Q: The target is a CheC-like domain-containing protein from Lachnospiraceae. How does the starting minibinder sit on it?

Target sequence: MENITKEQADIIGEVANICTGTAATALSMIINRSTNITTPLVEVLDKEDTLESDNHILVKVPYTSGLDGTNLMVLDVQDALVIASLMMGGDGRNLSNLQLDDLTLSAIAEAMNQMCGSIATSMASLLSRPTDIGFPLINSKNRKTFEIPDELCNGTDIVKVTFRLTVEDLIDSELIQLYPISIVKQILKQEDI

Starting design: SREEAMRRYLAGYVDGRLAILHKARNARGAQIFERYMRQQHGDNFTQEEVSRATYERMERAMQ

A: The binder's second strand and the following loop lie against the target helix bearing Asp10, Glu14 and Asn17. Its second helix covers target Ile11 and Ile18 and extends to Ser122, Ser125 and Leu126. All structures and binding outcomes here are computational estimates, not measurements.

Q: What does Gln39→Lys do in the binder's second helix?

A: Predicted affinity increases greatly, and this variant becomes the reference, the best design so far and the basis for further replacements. Lysine keeps glutamine's hydrogen bond to target Ser128, adds one to the Leu126 backbone and forms a salt bridge with Asp192. Binder Arg35 trades its salt bridge with target Glu191 for a hydrogen bond to the Asp192 backbone. A positive charge probably suits this acidic tail.

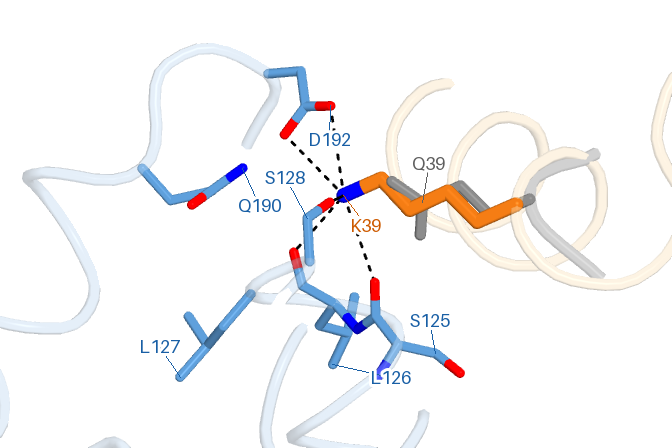
Gln39→Lys is shown with the old side chain gray, the new one orange and target residues, including Leu126, Ser128 and Asp192, blue. The close-ups each come from a single predicted structure, whose polar contacts are dashed; the text follows the consensus of the predictions, so the two can differ.

Q: And Arg28→Ile, in the same helix?

A: It is predicted to be very damaging. Arg28 rests against target Ile11, whereas the variant cannot be placed reliably on the target. Isoleucine, shorter and branched near the backbone, may be unable to mimic arginine's flexible reach.

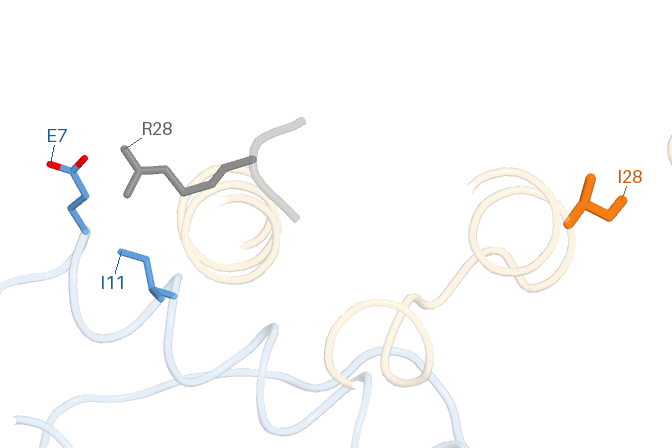
Arg28→Ile is overlaid on the reference pose beside target Glu7 and Ile11.

Q: What about its neighbor, Gly29→Gln?

A: Predicted affinity decreases sharply. Gly29 only grazes target Glu14, and with glutamine no convincing complex emerges. There may be little room for a side chain here.

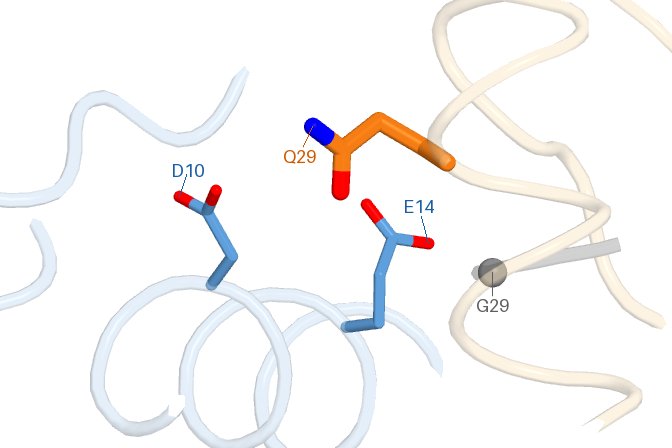
Gly29→Gln is shown with target Asp10 and Glu14.

Q: How does Lys23→Val fare in the binder's second strand?

A: It is predicted to be advantageous and joins Lys39 in the reference. The backbone hydrogen bond to target Asn17 persists, while valine adds packing and a backbone hydrogen bond with target Thr39, which loses its hydrogen bond to binder Arg7. Valine's preference for strands may steady this stretch against the target.

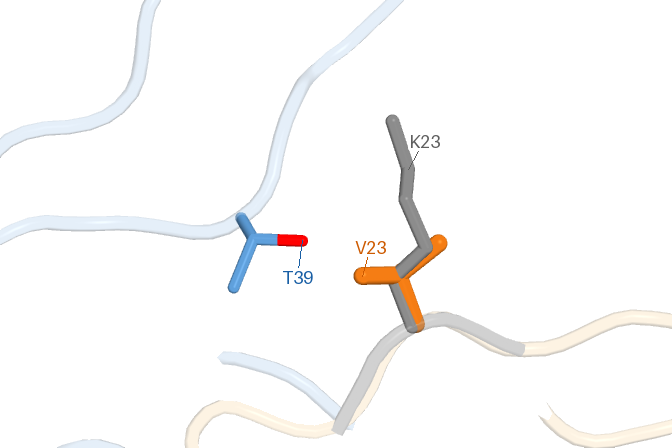
Lys23→Val appears beside target Thr39.

Q: What happens with Ala24→Lys, next along the strand?

A: Predicted affinity decreases greatly. Alanine lightly brushes target Glu14, Asn17 and Thr39, and the lysine variant has no dependable binding arrangement. Its bulk probably outweighs any attraction to Glu14.

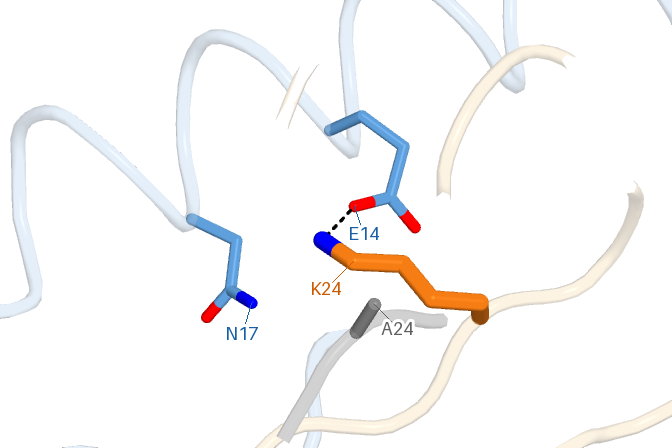
Ala24→Lys is shown with target Glu14 and Asn17.

Q: And Ile32→Val, in the binder's second helix?

A: This replacement is predicted to be highly damaging. Isoleucine touches target Glu14, Ile18 and Ile193, but valine retains only Ile18. Binder Arg25 also loses its hydrogen bond to the target Pro40 backbone. Removing a single carbon seems to leave the interface underfilled.

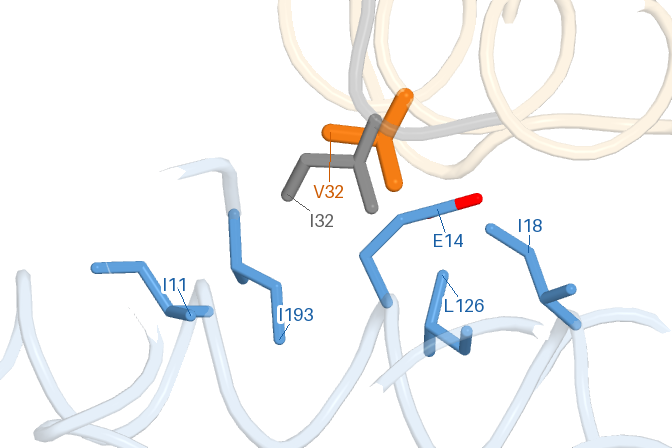
Ile32→Val appears among target Ile11, Glu14, Ile18, Leu126 and Ile193.

Q: What does Arg25→Lys do in the binder's loop?

A: Predicted affinity decreases steeply. Arginine forms a salt bridge with target Asp10, hydrogen bonds to the Asp10 and Pro40 backbones, and lies against Gly13, Glu14, Thr39, Pro40 and Val42. Lysine keeps the backbone hydrogen bond to Glu14 and touches Asp10, but loses the rest and brings its charge near target Lys6. Preserving charge apparently cannot make up for a poorer fit.

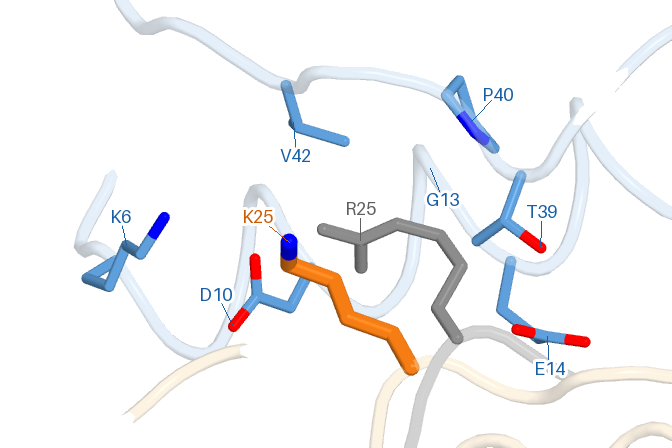
Arg25→Lys is shown with target residues including Lys6, Asp10, Glu14 and Pro40.

Q: How about Ala24→Asn, back in the strand?

A: It is predicted to be severely damaging. Alanine's light contact with target Glu14, Asn17 and Thr39 gives way to an uncertain placement of the binder. Together with the lysine variant, this suggests that the position needs a small residue.

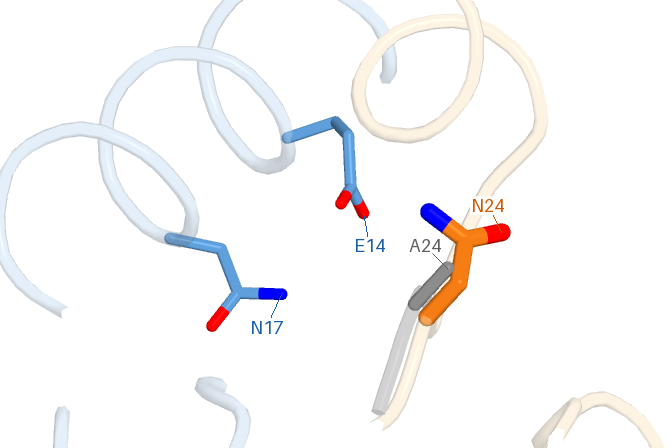
Ala24→Asn is overlaid on the reference pose near target Glu14 and Asn17.

Q: What about Phe33→Ile, in the binder's second helix?

A: A large decrease in affinity is predicted. Phenylalanine sits against target Ile18, while the variant finds no well-defined docking position. Hydrophobicity alone seems insufficient without the ring's size and shape.

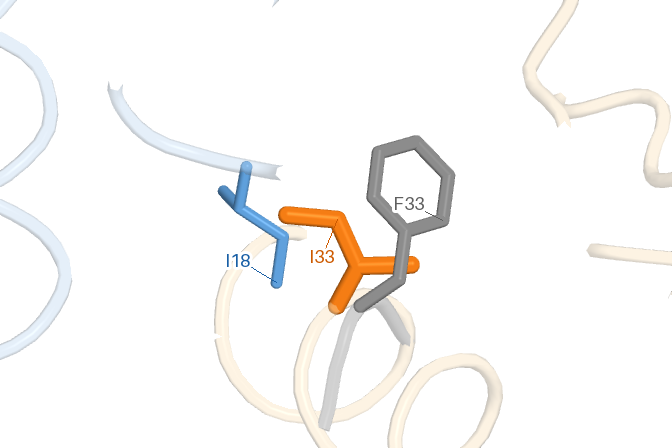
Phe33→Ile is superimposed on the reference pose beside target Ile18.

Q: And Tyr36→Phe, a turn further on?

A: That is predicted to be strongly damaging. The ring still meets target Ile18 and Leu126, but the hydrogen bond to Ser122 disappears, along with packing against Ser122 and Ser125. Tyrosine's hydroxyl probably suits the polar rim of this hydrophobic patch.

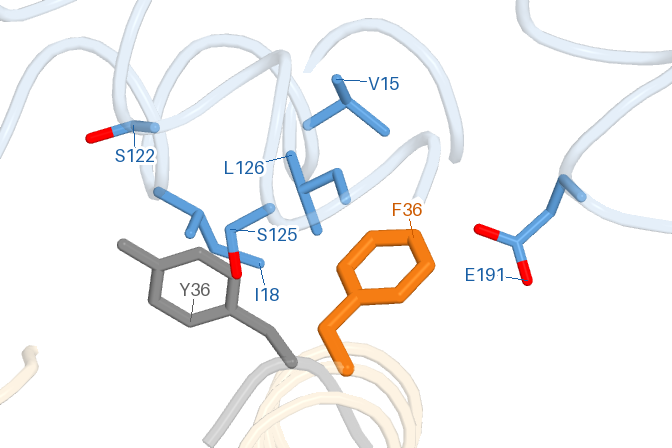
Tyr36→Phe appears with target residues including Ile18, Ser122, Ser125 and Leu126.

Q: How does Phe33→Thr compare with the reference?

A: Predicted affinity decreases greatly. The ring that covers target Ile18 is gone, and no trustworthy complex is obtained. Threonine, like isoleucine, is smaller and branches near the backbone, supporting the inference that an aromatic ring fits better.

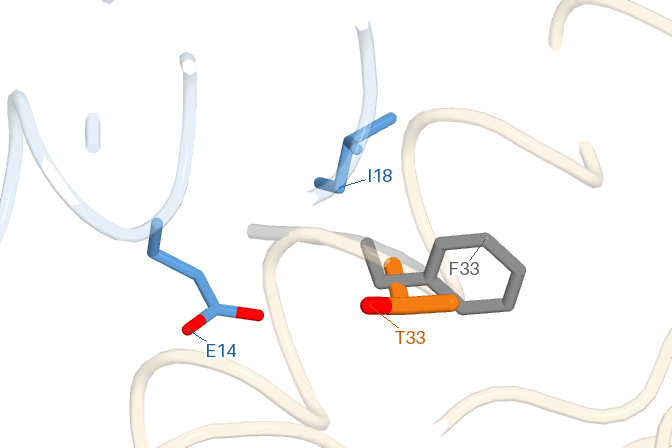
Phe33→Thr is shown with target Glu14 and Ile18.

Q: What happens with Arg25→Ile in the loop?

A: Predicted affinity increases, and Ile25 is carried into the reference. Isoleucine nestles against target Asp10, Gly13, Glu14 and Pro40 and keeps the backbone hydrogen bond to Glu14. Arginine's salt bridge and side-chain hydrogen bonds vanish, as does the bond from binder Asn26 to target Asp10, so the contacts alone do not explain the gain. A compact, neutral side chain may fill this spot while avoiding the repulsion that lysine seems to meet near target Lys6.

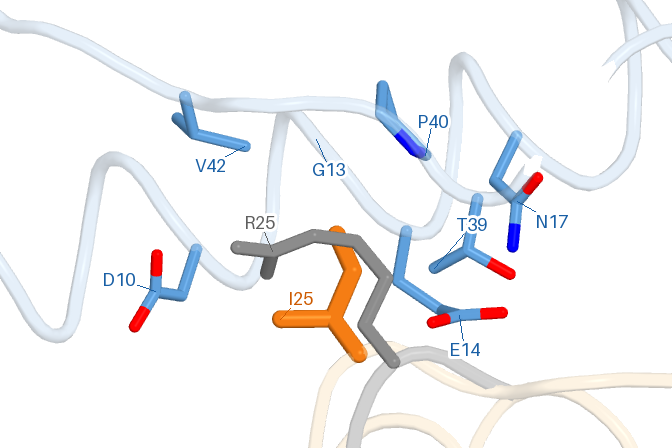
Arg25→Ile appears among target residues including Asp10, Gly13, Glu14 and Pro40.

Q: And Thr46→Ser, in the binder's third strand?

A: It is predicted to be tolerated, with essentially no change, so the reference keeps threonine. Neither residue makes lasting contact with the target, which probably explains the indifference.

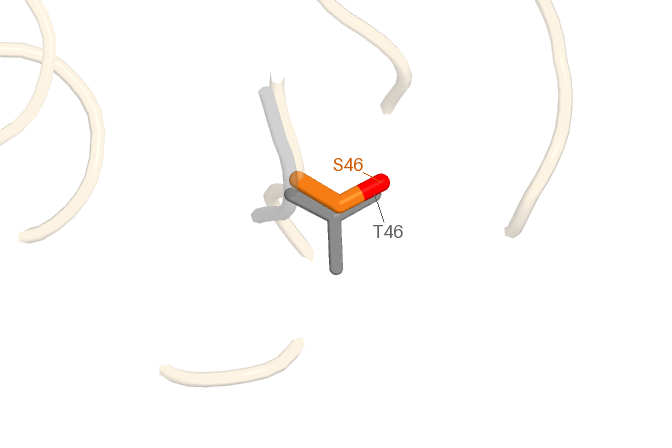
Thr46→Ser is shown with no target residue close enough to draw.

Q: What about Gln47→Met beside it?

A: Predicted affinity stays about the same, and the reference retains glutamine. Neither the polar amide nor the more hydrophobic methionine engages the target consistently.

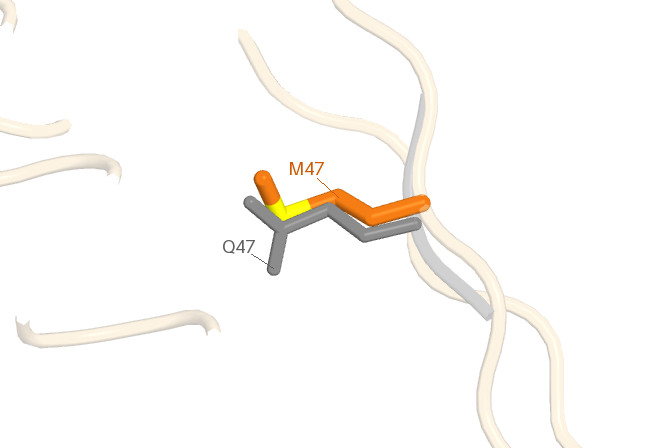
Gln47→Met is shown without target residues, as none lies near enough.

Q: What does Val23→Arg do in the second strand?

A: It is predicted to be very damaging. Valine lies against target Thr39 and makes backbone hydrogen bonds to Asn17 and Thr39, but the arginine variant has no reliable placement. Since the earlier lysine still allows a modelled complex, charge alone is an unlikely cause. Arginine's larger end group may disturb the strand's fit.

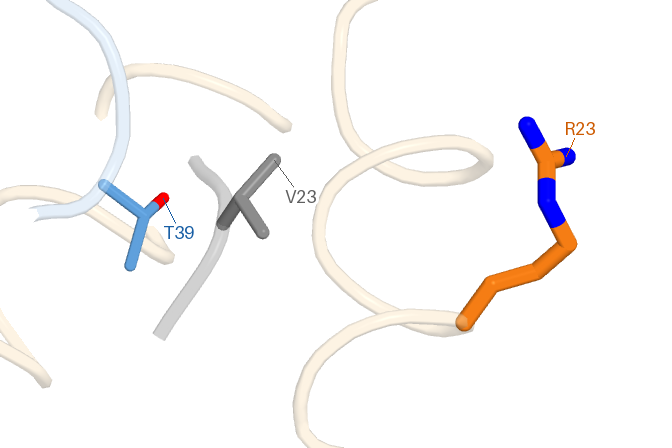
Val23→Arg is overlaid on the reference pose beside target Thr39.

Q: Which design ranks best overall?

A: The variant combining Gln39→Lys, Lys23→Val and Arg25→Ile. Its predicted affinity is far above the starting design's, and its interface is modelled with confidence.

Final sequence: SREEAMRRYLAGYVDGRLAILHVAINARGAQIFERYMRKQHGDNFTQEEVSRATYERMERAMQ

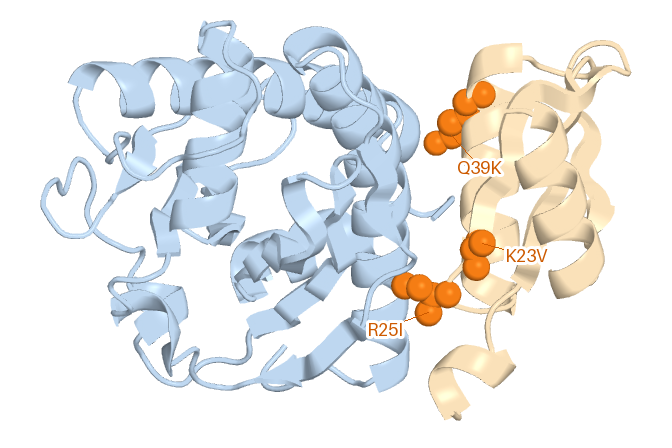
The whole final complex shows the target in pale blue, the binder in pale orange and the side chains that differ from the start as orange spheres.

Q: What does this target want from a binder?

A: In the binder's strand and loop, the predictions favor compact, branched hydrophobic residues, Val23 and Ile25, whose backbones hydrogen bond to the target. In its second helix, they favor long, flexible Arg28 against target Ile11, the full bulk of Ile32, aromatic Phe33 on target Ile18, the Tyr36 hydroxyl at target Ser122, and positive Lys39 near target Asp192.

They disfavor enlarging binder Ala24 or Gly29, placing arginine at 23, lysine at 25 or isoleucine at 28, and trimming positions 32, 33 or 36, even when the replacement looks conservative.